# Reading a nanobody interface on flavodoxin

We start with a nanobody modelled against flavodoxin, a small electron-transfer protein from Clostridium. Its three binding loops, the CDRs, lie across a patch of target helices and adjoining loops.

The starting design: QLQLVESGGGLVQAGGSMRLSCAASRNIILLVMGWHRQAPGKQRELVAKINYRYINYADSVKGRFTISRDNTKNTVYLQMNSLKVEDTAVYYCAAYEGGILEYYWGQGTQVTVSS

The target: MKKVSIIYWSLGGNIEVLANVIADSAKEHGAEVILKHVADADVEDVRNADAVAFGSPAKDSTKIEQREMHPFIENLSELKFENKECILFATYGWIENTFMDIWKKEMKSYGFNIIGDLAVKESPTKAQIEHAKELGKMLAQ

Numbering runs sequentially along each chain, not by an antibody scheme. From the binder's CDR1, L30 and V32 rest against target Q66 and E74. In CDR2, K49 forms salt bridges with target E74 and E78, while Y54 covers target P71, F72 and N75. In CDR3, E97 pairs with target K63, and L101 reaches the helix carrying target I102.

All the structures and effects we discuss come from comparing computed predictions, not from measurements. Each candidate is built on the best design so far, which we call the baseline.

## 1. V32R+N51F+Y54I

Binder V32 rests against target E74, N51 touches target P71 and hydrogen-bonds to E74, and Y54 covers target P71, F72 and N75. With all three replaced, the candidate comes out far behind in the prediction, with no reliable placement on the target. Lost hydrogen bonding and crowding are plausible causes, but we cannot separate the substitutions.

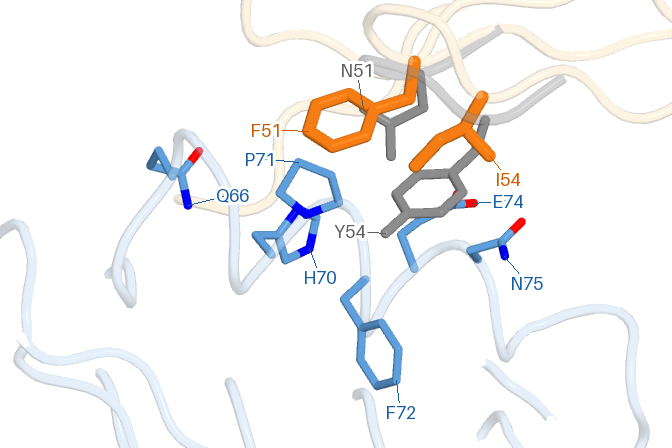
Y54I and N51F are overlaid on the baseline pose near target H70, P71, F72, E74 and N75, with old side chains gray, new ones orange and target residues blue. Dashes in these pictures mark polar contacts in a single prediction; the text follows the consensus of the predictions, so the two can differ.

## 2. G98Y+L101I

In the binder's CDR3, G98 grazes target K63, Q66 and H70, while L101 lies against target I102, K105 and E106. This pair is predicted to destabilize the complex severely. The new contacts are uncertain, though either an added ring or a shifted side-chain branch could disturb the loop's fit.

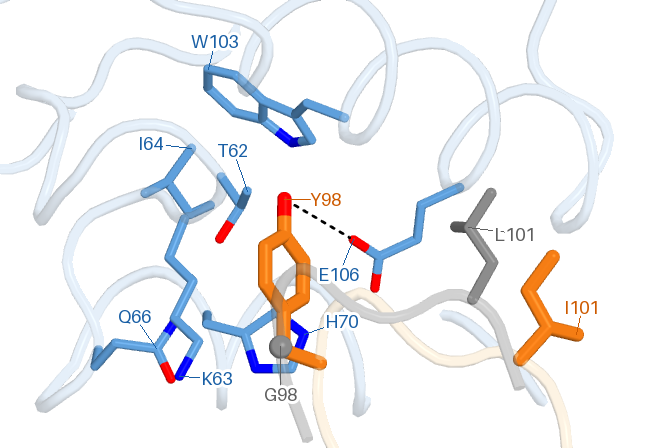
G98Y and L101I appear with target K63, Q66, H70, W103 and E106.

## 3. Y54L+Y96D

Two binder tyrosines change here: Y54, over target P71, F72 and N75, and Y96, against target H70 and E74. The prediction puts the candidate far behind and settles on no clear pose. Two aromatic surfaces are gone, and the aspartate may also be repelled by target E74.

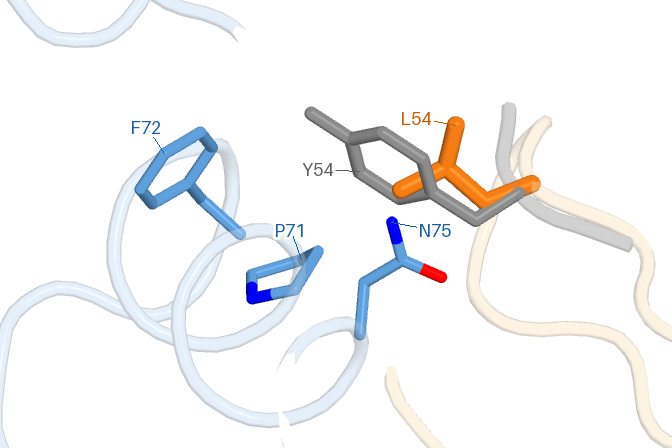
Y54L is laid onto the baseline pose beside target P71, F72 and N75.

## 4. R53L+L101Y

Binder R53 only skims target V38, A39 and A41, whereas L101 sits against target I102, K105 and E106. Together the substitutions are expected to be strongly destabilizing, and the modelled arrangement is unreliable. Losing a positive charge near an acidic surface could matter, as could the tyrosine's bulk.

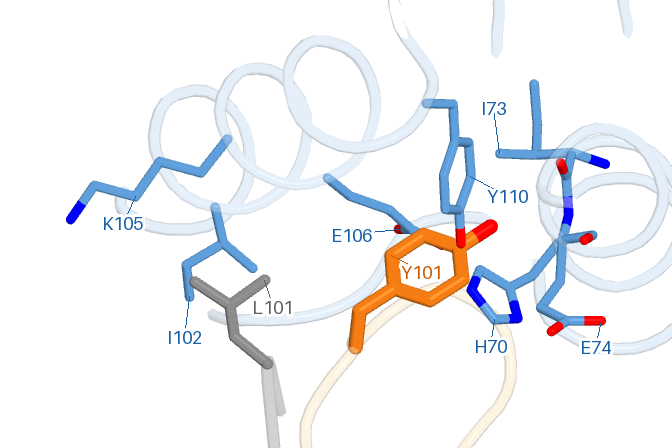
L101Y is overlaid on the baseline pose near target I102, K105, E106 and Y110.

## 5. Y54S

Now a single substitution puts serine in place of the binder ring that covers target P71, F72 and N75. It falls far behind in the prediction, without a trustworthy pose. Serine keeps a hydroxyl but lacks the ring's reach and surface, which suggests that this packing matters.

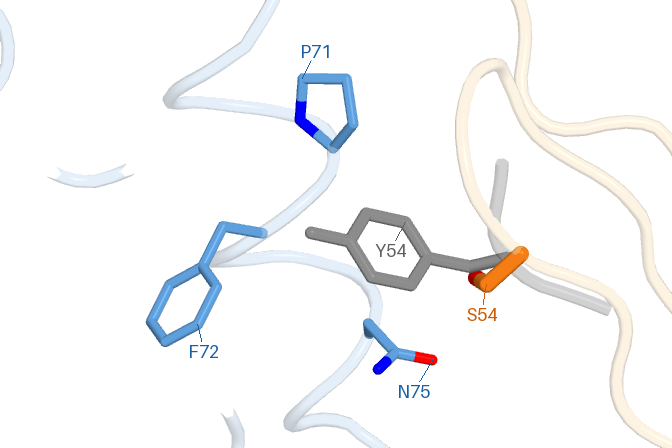
Y54S is placed on the baseline pose with target P71, F72 and N75.

## 6. Y54I

The same binder tyrosine, facing the same target residues, now becomes hydrophobic isoleucine. The predicted destabilization is large, and no dependable pose emerges. Hydrophobicity alone seems insufficient: a flat ring can stack against a proline in a way that a branched chain cannot.

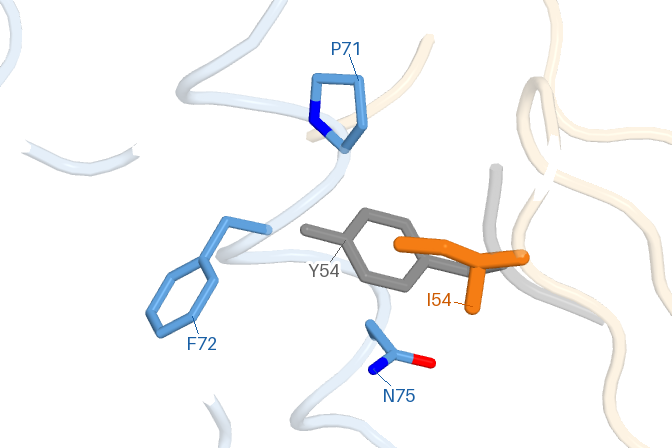
Y54I is superimposed on the baseline pose beside target P71, F72 and N75.

## 7. N51L+G99S

Binder N51 touches target P71 and hydrogen-bonds to E74, while binder G99 brushes target T62, K63 and I102. This candidate trails far behind in the prediction, its contacts unresolved. Leucine may sit poorly beside a carboxylate, or serine may restrict a turn that needs glycine.

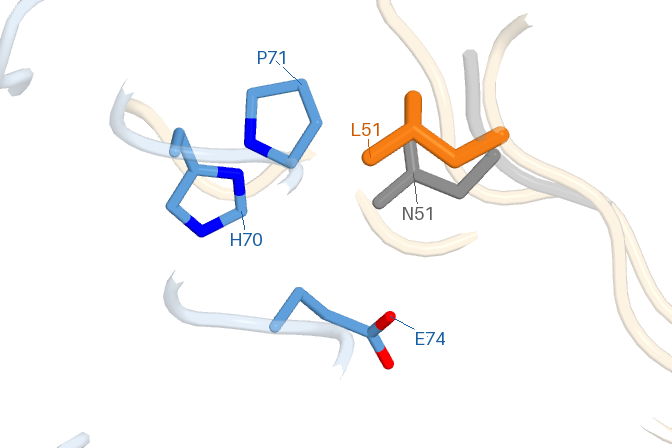
N51L is laid onto the baseline pose near target H70, P71 and E74.

## 8. Y54F+Y96L+Y103F

Of these binder tyrosines, Y54 covers the patch around target P71, Y96 meets target H70 and E74, and Y103 hardly reaches that same glutamate. The combination is predicted to destabilize the complex greatly, leaving its geometry uncertain. All three hydroxyls and one ring disappear together, so we cannot tell whether Y54F alone would be tolerated.

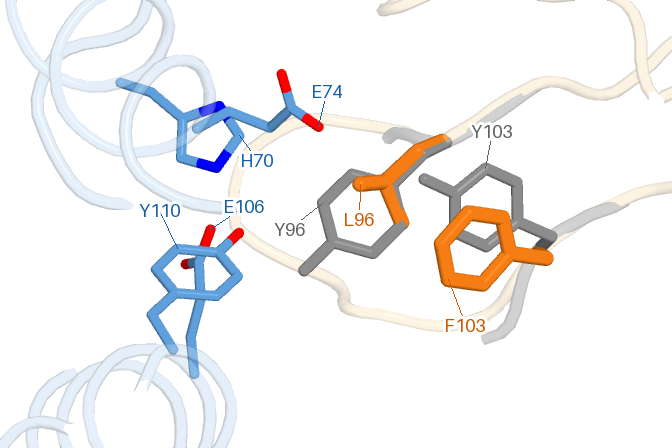
Y96L and Y103F are overlaid on the baseline pose with target H70, E74, E106 and Y110.

## 9. L30T+G98E+L101H

Binder L30 leans on target Q66, G98 lightly touches target K63, Q66 and H70, and L101 meets target I102, K105 and E106. In the prediction, the candidate ends up far behind, with no convincing placement. Two leucines become more polar and CDR3 gains a negative charge; any of these might contribute.

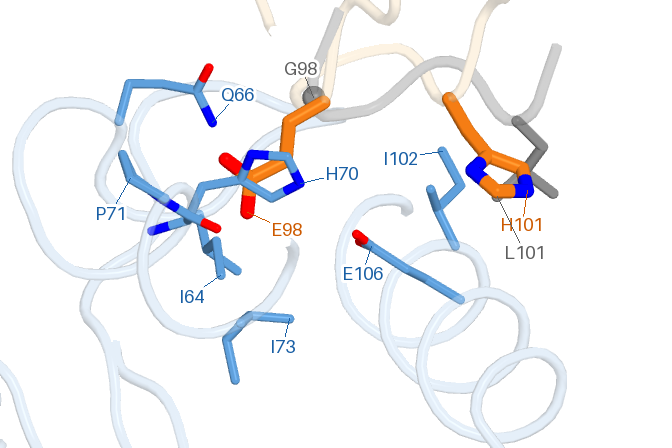
G98E and L101H are placed on the baseline pose near target Q66, H70, I102 and E106.

## 10. G99Y

Binder G99 makes only glancing contact with target T62, K63 and I102. A tyrosine here is predicted to be heavily destabilizing, and the pose is doubtful. The sparse original contacts do not explain this; perhaps the loop needs glycine's flexibility or has no room for a ring.

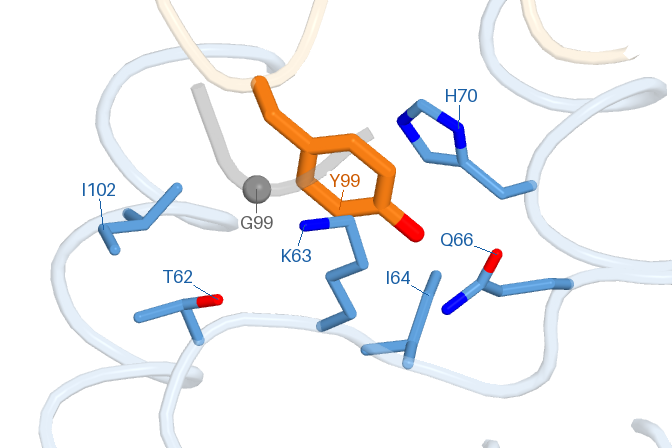
G99Y appears among target T62, K63, I64, Q66, H70 and I102.

## 11. G98D

Next door, binder G98 skims target K63, Q66 and H70, and we give it an aspartate. The candidate comes out far behind in the prediction and has no well-defined pose. A short, negatively charged side chain may be unwelcome near target E74 and E106. The starting design remains our baseline.

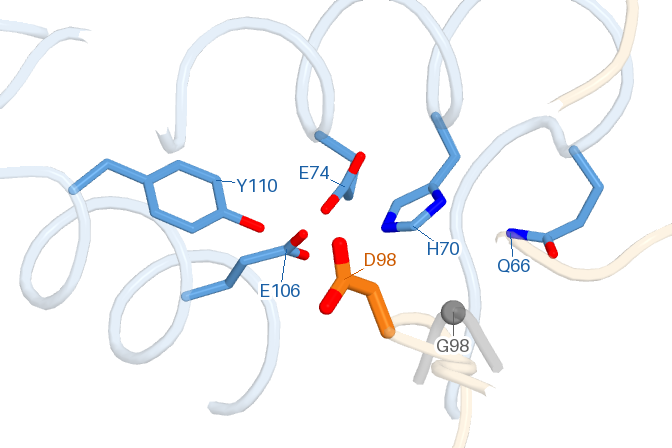
G98D is overlaid on the baseline pose with target Q66, H70, E74, E106 and Y110.

## 12. Y52S+G98P

Binder Y52 rests on target P71, and G98 has its light contacts with target K63, Q66 and H70. The pair comes out ahead in the prediction, and both substitutions enter the baseline.

Binder P98 now packs against target H70, while S52 only brushes target R67 and P71. Their neighbors adjust too. Binder N51 gains a hydrogen bond to the backbone of target P71, and binder R53 settles against target E68 and bonds to its backbone. In exchange, binder Y96 leaves target H70, and binder E97 loses its packing and salt bridge with target K63. Proline may steady CDR3, and serine may let CDR2 sit closer, but neither is tested alone.

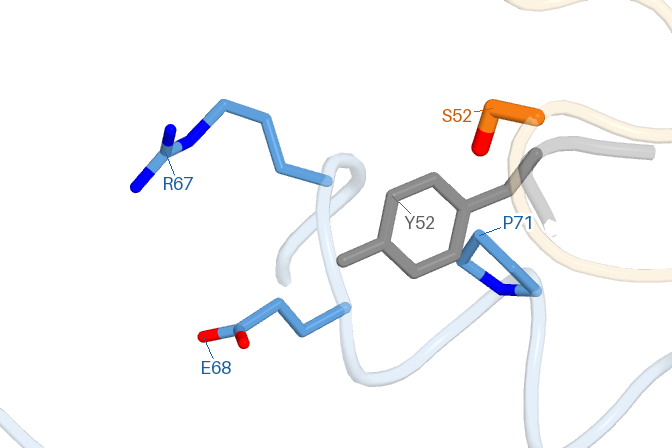
Y52S is shown with target R67, E68 and P71.

## 13. L30D

Binder L30, which leans on target Q66, becomes aspartate. The substitution is predicted to stabilize the complex, so we carry it forward. D30 scarcely reaches target Q66, and the contacts therefore do not explain the gain. One possibility is that this polar edge of the site suits a side chain with a polar group.

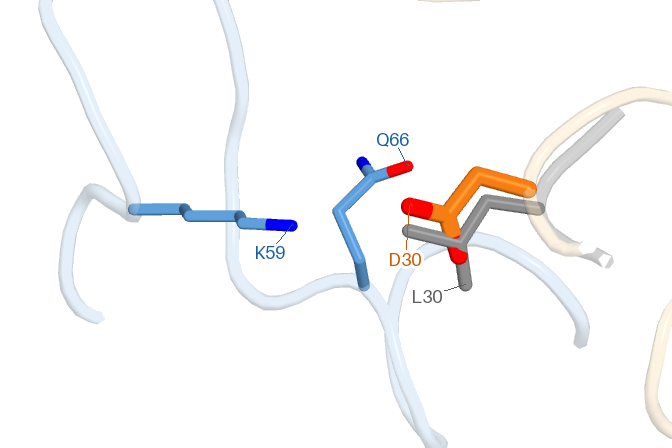
L30D is shown near target K59 and Q66.

## 14. D30Y+N51S+P98Q

In the baseline, binder D30 grazes target Q66, and P98 rests against target H70. Binder N51 touches target P71 and hydrogen-bonds both to its backbone and to target E74. Replacing all three puts the candidate far ahead in the prediction, and it becomes the baseline.

Binder Q98 packs against target K63, H70 and E106, and hydrogen-bonds to target Q66, E106 and the backbone of I64. Binder Y30 lies along target Q66 and R67, while S51 keeps only a faint touch on target P71. Elsewhere, binder S52 bonds to the backbone of target R67, and binder Y96 gains packing against target H70 and E74.

Glutamine's neutral amide can both donate and accept hydrogen bonds, which plausibly suits this site better than aspartate's charge. Still, the new ring or the smaller serine could share the credit.

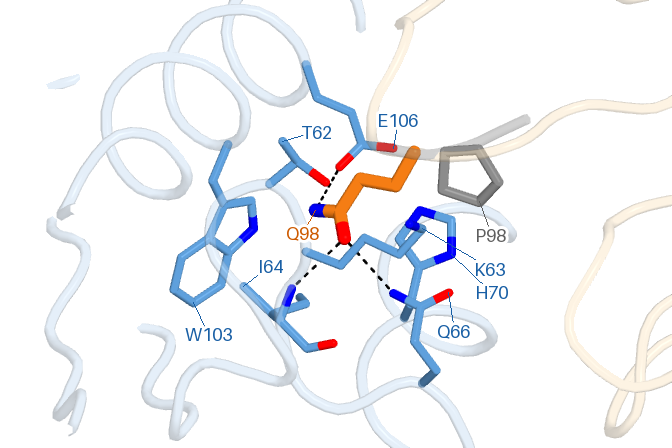
P98Q appears with target K63, I64, Q66, H70, W103 and E106.

## 15. S52R+N56T+L101G

Binder S52 bonds to the backbone of target R67, N56 bonds to target N75 and touches E78, and L101 lies against target I102, K105 and E106. These substitutions are predicted to destabilize the complex sharply, so the baseline stands. With no reliable pose, we can only suspect crowding by arginine, a lost hydrogen bond or the missing leucine surface.

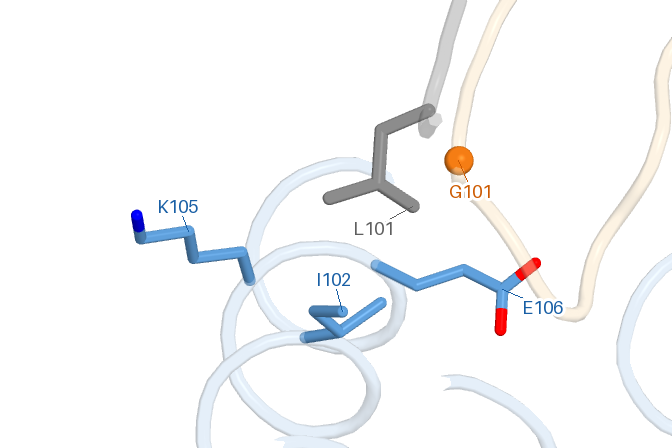
L101G is laid onto the baseline pose beside target I102, K105 and E106.

## 16. N56K+Q98Y+L101E

Binder N56 meets target N75 and E78, Q98 hydrogen-bonds to target I64, Q66 and E106, and L101 covers target I102, K105 and E106. The candidate lands far behind in the prediction and is set aside, its placement uncertain. Tyrosine probably cannot reproduce the glutamine's bonds, and glutamate may be repelled by target E106, though the lysine could also contribute.

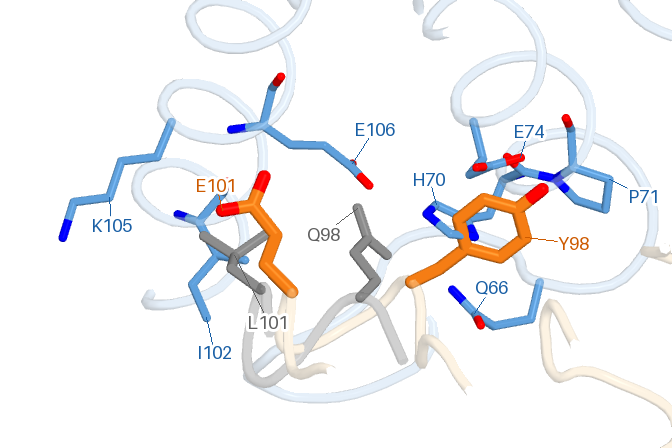
L101E and Q98Y are overlaid on the baseline pose near target Q66, H70, I102, K105 and E106.

## What this target wants from a binder

The best design is candidate 14, far ahead of the start in the prediction and with a confidently modelled interface. Relative to the start, it carries L30Y+N51S+Y52S+G98Q.

Its sequence: QLQLVESGGGLVQAGGSMRLSCAASRNIIYLVMGWHRQAPGKQRELVAKISSRYINYADSVKGRFTISRDNTKNTVYLQMNSLKVEDTAVYYCAAYEQGILEYYWGQGTQVTVSS

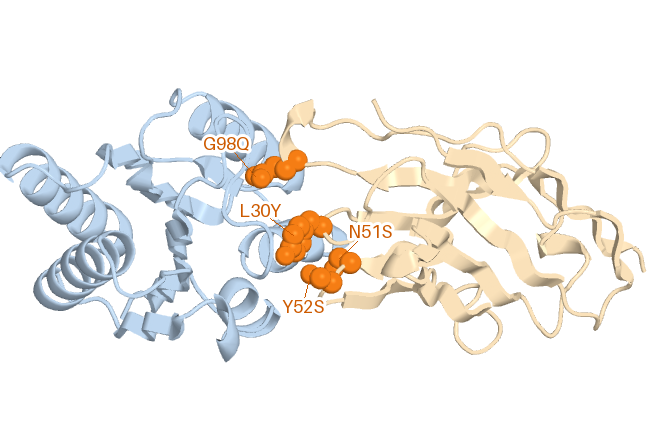
The whole final complex shows the target in pale blue and the binder in pale orange, with side chains that differ from the start as orange spheres.

The predictions favor a binder that combines aromatic packing with well-placed polar groups. In the binder's CDR2, the clearest preference is for Y54 over target P71, F72 and N75, where neither serine nor isoleucine can stand in. Small serines at binder positions 51 and 52 accompany hydrogen bonds to the target backbone, from S52 to R67 and from R53 to V38 and E68. Binder N56 adds a bond to target N75.

In CDR3, the favored design has a neutral amide at 98, glycine at 99, a tyrosine at 96 against target H70 and E74, and a leucine at 101 against the helix around target I102. CDR1 contributes Y30 along target Q66 and R67, and V32 against target E74. Charges are matched as well, binder K49 with target E74 and E78 and binder E97 with target K63, although neither binder residue is varied here.

The predictions argue most directly against removing the ring at binder position 54, placing aspartate at 98 or putting tyrosine at 99. They also favor keeping binder N56, Y96 and L101, but more tentatively, because those positions change only alongside other substitutions.